Student: The target is thioredoxin-dependent peroxiredoxin: MGKNELNEGDKAPLFKLDSYNTGTIDLTEFRGQKIVLIFSRYFGCPICLLDLSTLMKRKIEIEDKGAKILYITQSGEKVAKEYIQKENIDFPVIPSSKDELYKEYGLGLMTAGAFTKVRSKLKEAMKLGIEHGEFEGWEKQGPGQFVVDEQGRIIHALKGWLDIDSLLTVL

The starting minibinder is: SRMERLAQAAFDDILAKMLALVRREEMTDAIEDAYLAEFERRLRAAGMNATEIGFKFRPFYTVYYQDKFRIQREQERRASGGGRR

The two are predicted to dock like this:
Amino acid sequence: MGKNELNEGDKAPLFKLDSYNTGTIDLTEFRGQKIVLIFSRYFGCPICLLDLSTLMKRKIEIEDKGAKILYITQSGEKVAKEYIQKENIDFPVIPSSKDELYKEYGLGLMTAGAFTKVRSKLKEAMKLGIEHGEFEGWEKQGPGQFVVDEQGRIIHALKGWLDIDSLLTVL
Amino acid sequence: SRMERLAQAAFDDILAKMLALVRREEMTDAIEDAYLAEFERRLRAAGMNATEIGFKFRPFYTVYYQDKFRIQREQERRASGGGRR
């Protein structure tokens, strides 16, 4: 009954998954470390690519605060590895093959708040020349971001598009 | 279903009209907003609720803005190069 109600103060749902680029990621091994979890939709989504560009430019602000970035995607291995190489992504890119991690983190349909930004973010992405790539996973899946503290508890949760400034407030 | 056929017809019709204006270099923000409002009215008339309309607009925005900016980049390229010969 509470599986889609993940709040600040809750234990972060644990996982142990193979990343596409940095080996196995086990969240239990990050005790003593702040973690930023970025849940994208898929690499073919232009808004996700716009946000990825922002994340790549600003990841040092997160890393200088001592946090590690984990990036979750619905994309399959072929598409994900193409973008990892092309964009020189050095943080772990972790698949969610059945959207199970999304559900565990309380992410489902795109929220009304995220939807109100779709027109402007698509326009911005497309004006920059980002075009829609391959559709992957559940198209209605909303994105999100979380910060997990050194004890494994969620201290920030946002169901929406990337907002680095809000992440930085708790790092 | 009838709703889906009407929605697809609205999608195709409004998109074609908007892109034609982009090609003629006649699109403005005001005209764009008016066409998007008309698209919404047609989706509602077809029986879609607010949530369904939102999910129909996402692929519409994707196709429209992708094509609009492809067209405008080509127009700008031709304008830059066309005056040299």

All structures and changes in binding here are computed, not measured.

Does Tyr65Val undermine what the starting binder does well?

Tutor: Yes, predicted binding falls sharply. Tyr65, on the binder's third helix, hydrogen-bonds to target Arg119 and lies against Arg119, Lys123 and Met126. The mutant cannot be placed reliably, but valine presumably lacks both the reach and the hydroxyl for this job.

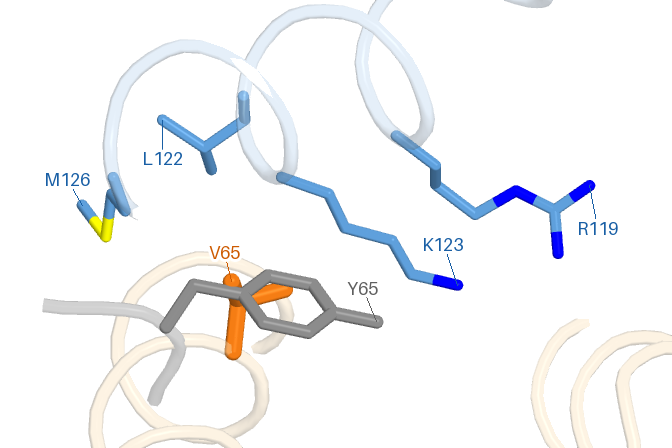
Tyr65Val, with the old side chain gray, the new one orange, and target Arg119, Leu122, Lys123 and Met126 blue. Each close-up shows one of several predicted models, with close polar atoms joined by dashes; some don't hold up in repeat predictions, and the text doesn't count them.

Student: What happens to binding in the Tyr61Trp mutant?

Tutor: It likely goes up, making this the current lead. On helix 3, tyrosine rests on target Arg119, while tryptophan also reaches Phe115 and Val118. The larger ring probably covers more nonpolar surface, although binder Phe55 loses touch with target Leu109.

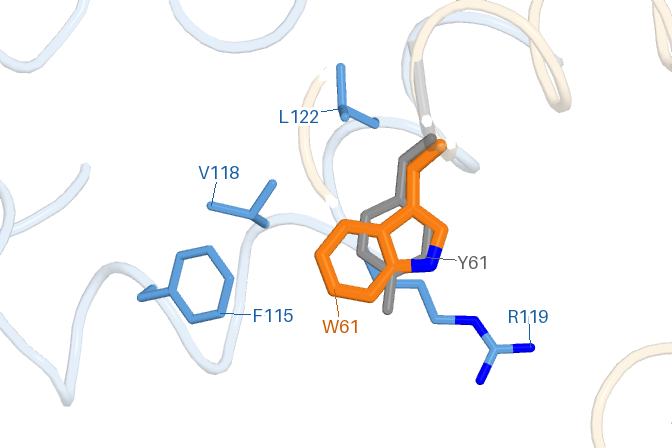
Tyr61Trp beside target Phe115, Val118, Arg119 and Leu122.

Student: Is it true that Leu36Asn with Arg58Met would leave binding unaffected?

Tutor: No, predicted binding rises, and both replacements join the current lead. On helix 2, Leu36 only grazes target Arg119, and asparagine makes no lasting contact. On helix 3, Arg58 touches target Val118 but sits near the similarly charged Arg41, whereas methionine settles against Met110 and Phe115.

Binder Phe55 also gains target Leu109 and Phe115, and binder Asp29 pairs with target Lys123, though the binder's Trp61 loses Phe115 and its Arg73 loses a hydrogen bond to the target backbone. Trading repulsion for nonpolar packing plausibly helps, but neither replacement is tested alone.

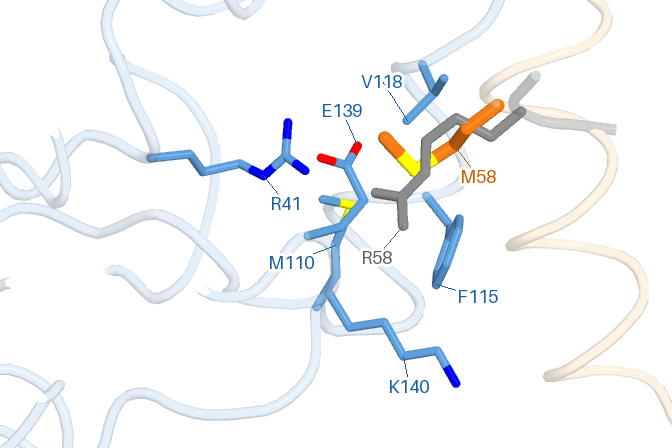
Arg58Met near target Arg41, Met110, Phe115 and Val118.

Student: Will Tyr65Arg with Arg70Ala let the binder engage more strongly?

Tutor: No, far less strongly in the prediction, and no dependable bound arrangement emerges. The pair removes Tyr65's ring and hydroxyl along with the salt bridge from Arg70, also on helix 3, to target Glu131. Either loss could matter.

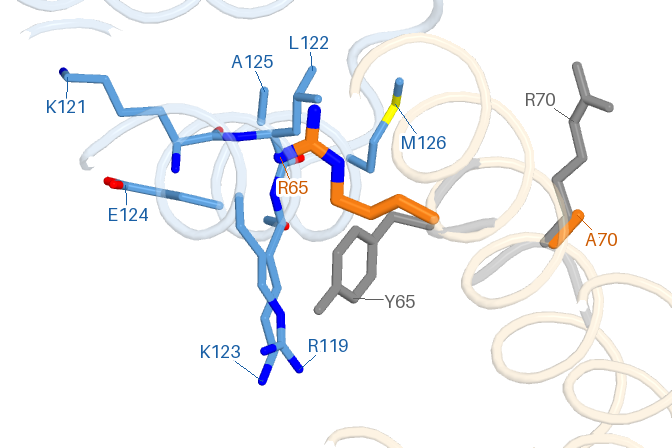
Tyr65Arg and Arg70Ala, overlaid on the earlier design's pose, near target Arg119, Lys123 and Met126.

Student: Does Glu32Asp undermine the current lead?

Tutor: No, it is predicted to keep pace, and the lead retains glutamate. Either acid on helix 2 forms a salt bridge with target Arg119. Target Lys123 loses both an attractive neighbor, binder Asp29, and a repulsive one, binder Lys68, which may balance out.

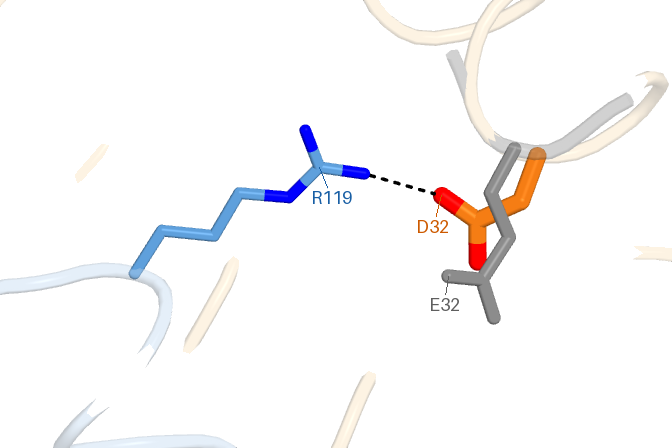
Glu32Asp beside target Arg119.

Student: What happens to binding with Phe69Ile?

Tutor: It likely goes down. Phe69, on helix 3, spans target Lys123, Met126 and Lys127, while isoleucine reaches only Met126. Lysines have long hydrocarbon stems, which a broad ring probably covers better.

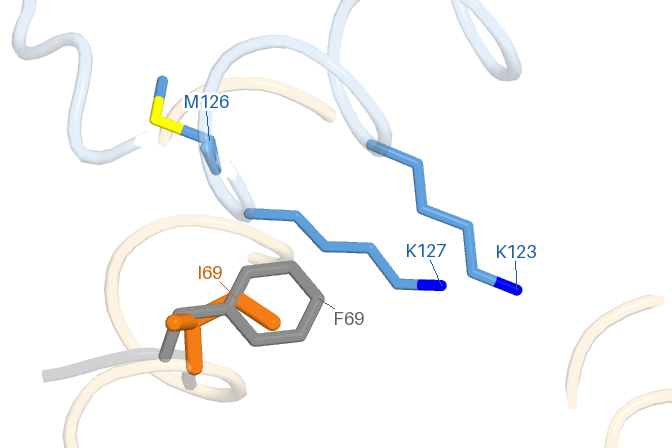
Phe69Ile beside target Lys123, Met126 and Lys127.

Student: Would Gln66Arg leave binding unaffected?

Tutor: No, binding is expected to rise, and this becomes the current lead. Gln66, on helix 3, touches target Met126 and Glu131 and hydrogen-bonds to the His132 backbone. Arginine merely brushes Met126, and binder Thr62 loses target His132 too. The contacts don't explain this gain.

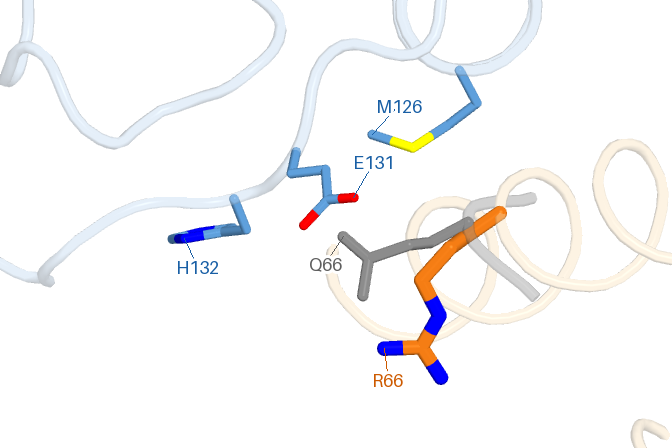
Gln66Arg near target Met126, Glu131 and His132.

Student: Will Phe69Leu make the binder hold more strongly?

Tutor: No, modelled binding is much weaker. Leucine touches target Met126 and Gly129 but gives up Lys123 and Lys127. Binder Tyr65 also loses its hydrogen bond to target Arg119, and new contacts elsewhere apparently fail to compensate.

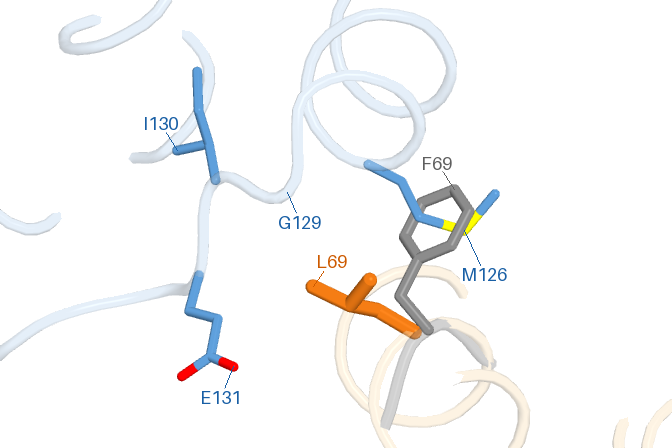
Phe69Leu, with the old binder overlaid on the new pose, near target Met126, Gly129, Ile130 and Glu131.

Student: Does Met58Trp undermine what the current lead does well?

Tutor: Yes, predicted binding weakens. Tryptophan keeps methionine's present partners, target Met110, Phe115 and Val118, and adds Arg41 and Trp161. However, binder Phe55 loses target Met110, so the extra bulk may disturb neighboring packing.

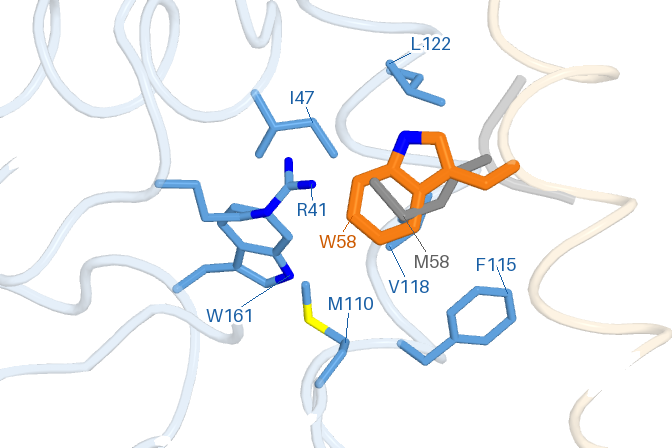
Met58Trp among target Arg41, Met110, Phe115, Val118 and Trp161.

Student: What happens when Phe55Leu and Arg66Trp come together?

Tutor: Binding likely drops steeply. Phe55, on helix 3, nestles against target Leu109, Met110, Phe115 and Lys140, and leucine retains only Lys140. Tryptophan at 66 meets target Met126 and Glu131, while binder Met58 loses target Val118. Uncovering the nonpolar patch is a plausible cause, but the replacements' effects cannot be separated.

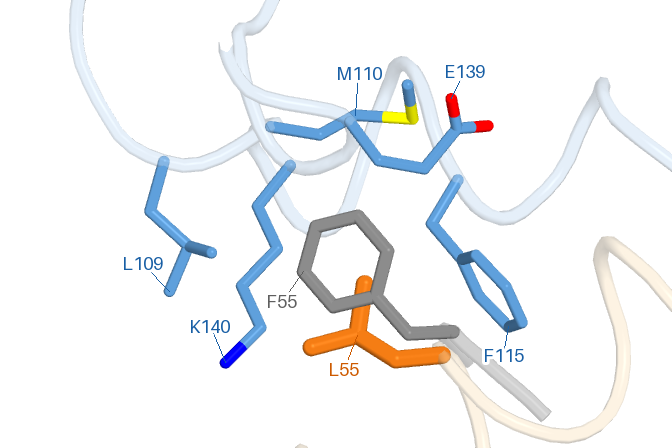
Phe55Leu near target Leu109, Met110, Phe115 and Lys140.

Student: Is it true that Thr51His would leave binding unaffected?

Tutor: Yes, essentially unaffected in the prediction, so threonine stays. Thr51, on helix 3, skims target Leu109 and Phe115. Histidine leans on Leu109 and hydrogen-bonds to the Met110 backbone, perhaps only repaying the cost of taking polar groups out of water.

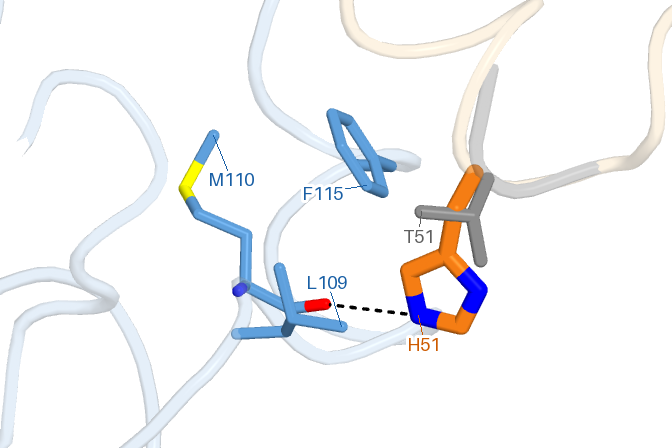
Thr51His beside target Leu109, Met110 and Phe115.

Student: Will Gly54Tyr let the binder engage more strongly?

Tutor: No, computed binding is about the same, and glycine stays. Tyrosine turns a glancing contact between helix 3 and target Phe115 into real packing. Binder Trp61 also gains Phe115, but binder Phe55 loses it, suggesting that contacts are mostly redistributed.

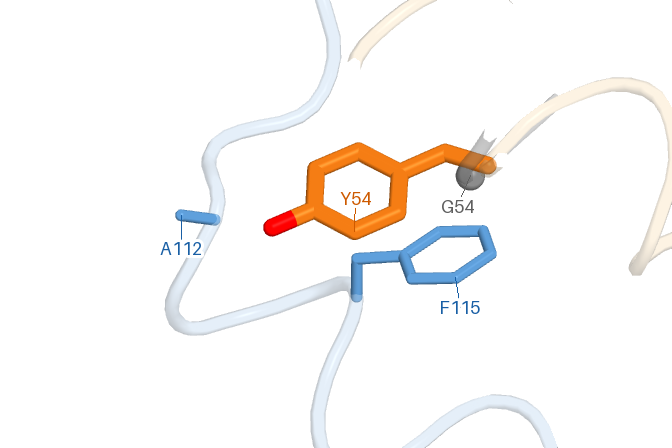
Gly54Tyr beside target Ala112 and Phe115.

Student: Does Phe69Arg undermine the current lead?

Tutor: Yes, severely, according to the prediction. Arginine hydrogen-bonds to the backbone of target Met126 and touches Met126 and Gly129, but leaves Lys123 and Lys127, whose positive charges may repel it. As with leucine here, binder Tyr65 loses its hydrogen bond to target Arg119.

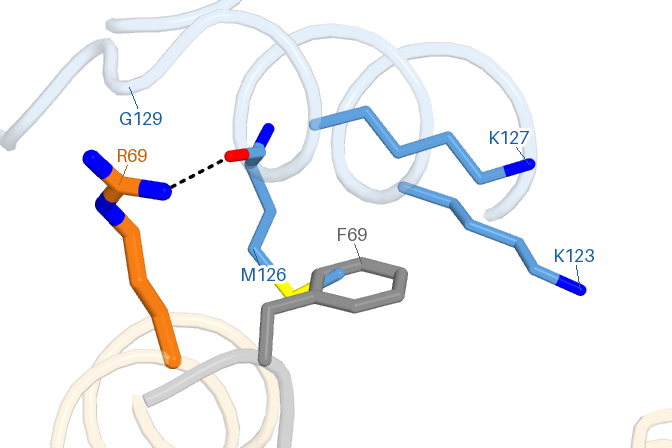
Phe69Arg near target Lys123, Met126, Lys127 and Gly129.

Student: What happens to binding in the Phe55Glu mutant?

Tutor: It likely goes down. Glutamate forms a salt bridge with target Lys140 but abandons Leu109, Met110 and Phe115. The charge pair seems worth less than the ring's nonpolar packing.

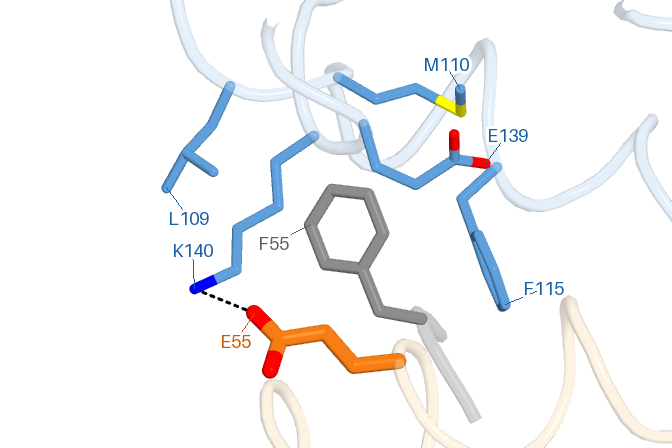
Phe55Glu near target Leu109, Met110, Phe115 and Lys140.

Student: Would Phe55Arg leave binding unchanged?

Tutor: No, predicted binding drops greatly. The same nonpolar contacts vanish, and now a positive charge lies against target Lys140. That repulsion may be why arginine costs more than glutamate.

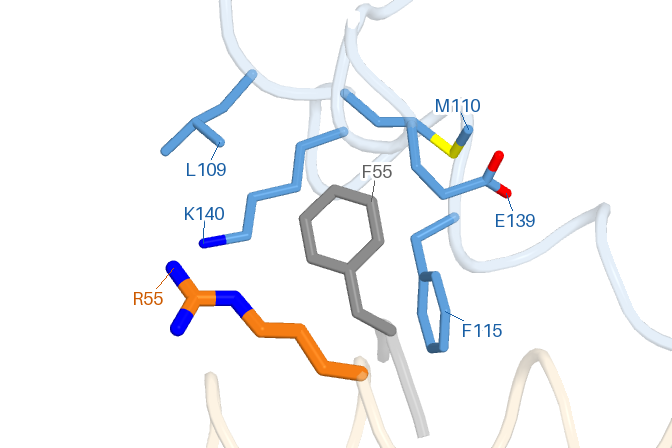
Phe55Arg near target Leu109, Met110, Phe115 and Lys140.

Student: Will Met58Tyr strengthen the binder's hold?

Tutor: No, it is expected to weaken it. Tyrosine keeps target Val118 but trades Met110 and Phe115 for Leu122 and His132, hydrogen-bonding to the histidine. As with tryptophan here, binder Phe55 loses target Met110. Flexible methionine probably fits alongside Phe55 better than either rigid ring.

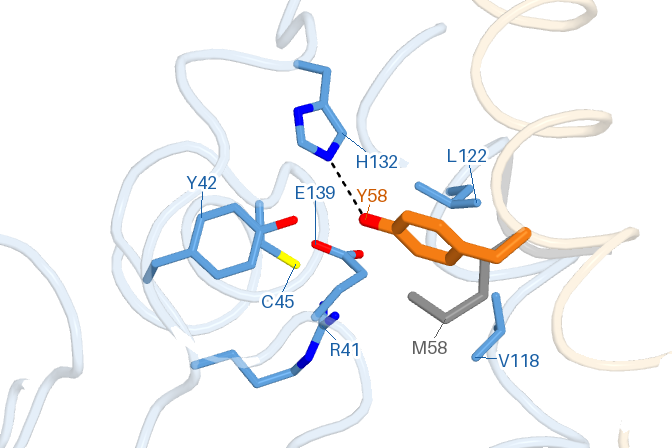
Met58Tyr among target Arg41, Val118, Leu122 and His132.

Student: Does Trp61Leu undermine what the current lead does well?

Tutor: Yes, the predicted loss is large. In the current lead, Trp61 covers target Arg119 and Leu122, while leucine keeps only Arg119. Binder Tyr65 picks up Leu122, but apparently cannot make up for the missing ring.

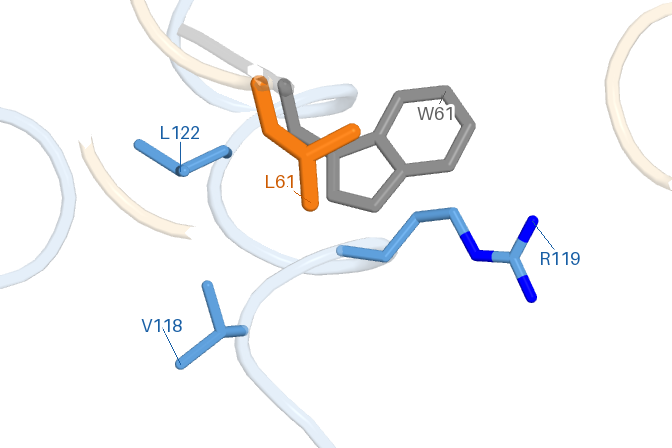
Trp61Leu beside target Val118, Arg119 and Leu122.

Student: What happens with Phe69Ile now that the binder carries Arg66?

Tutor: Binding likely goes down again. Isoleucine reaches target Met126 and Lys127 this time, but still misses Lys123. Every replacement at 69 loses that contact, which suggests it matters.

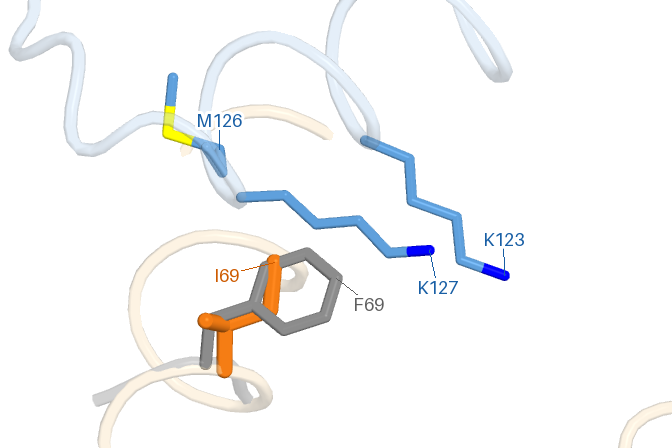
Phe69Ile near target Lys123, Met126 and Lys127.

Student: Which design comes out best overall?

Tutor: The one carrying Leu36Asn, Arg58Met, Tyr61Trp and Gln66Arg, which is predicted to bind far better than the starting design: SRMERLAQAAFDDILAKMLALVRREEMTDAIEDAYNAEFERRLRAAGMNATEIGFKFMPFWTVYYRDKFRIQREQERRASGGGRR

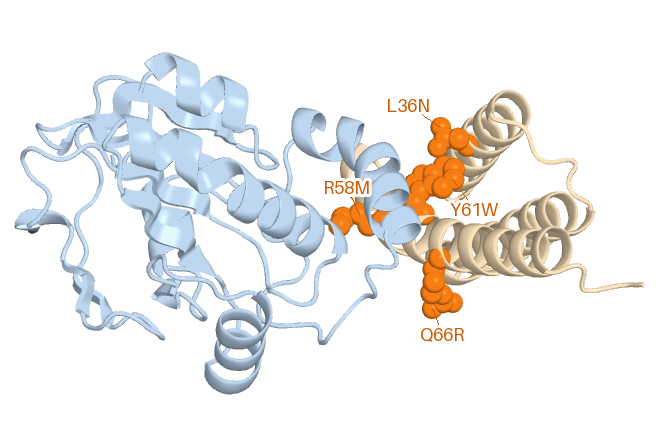
The final complex, with the target pale blue, the binder pale orange and side chains that differ from the start as orange spheres.

Student: So what does this target want from a binder?

Tutor: The predictions favor a largely aromatic face on binder helix 3. Phe55 and a flexible, uncharged Met58 cover the target's nonpolar patch of Leu109, Met110, Phe115 and Val118. Binder Trp61, Tyr65 and Phe69 lay broad rings along the target's helical Arg119, Leu122, Lys123, Met126 and Lys127. Target Arg119 also hydrogen-bonds with Tyr65 and forms salt bridges with the binder's acids at 32 and 33, with either acid serving at 32. Arginine is favored over glutamine at binder position 66 for unclear reasons, while 51 and 54 tolerate the larger residues tried.

The predictions argue against replacing the rings at 55, 61, 65 or 69 with smaller or charged side chains, putting a bulky ring at 58, or placing positive charge beside target Lys140 and possibly Arg41. An added hydrogen bond or salt bridge appears to be a poor trade when it costs that nonpolar packing.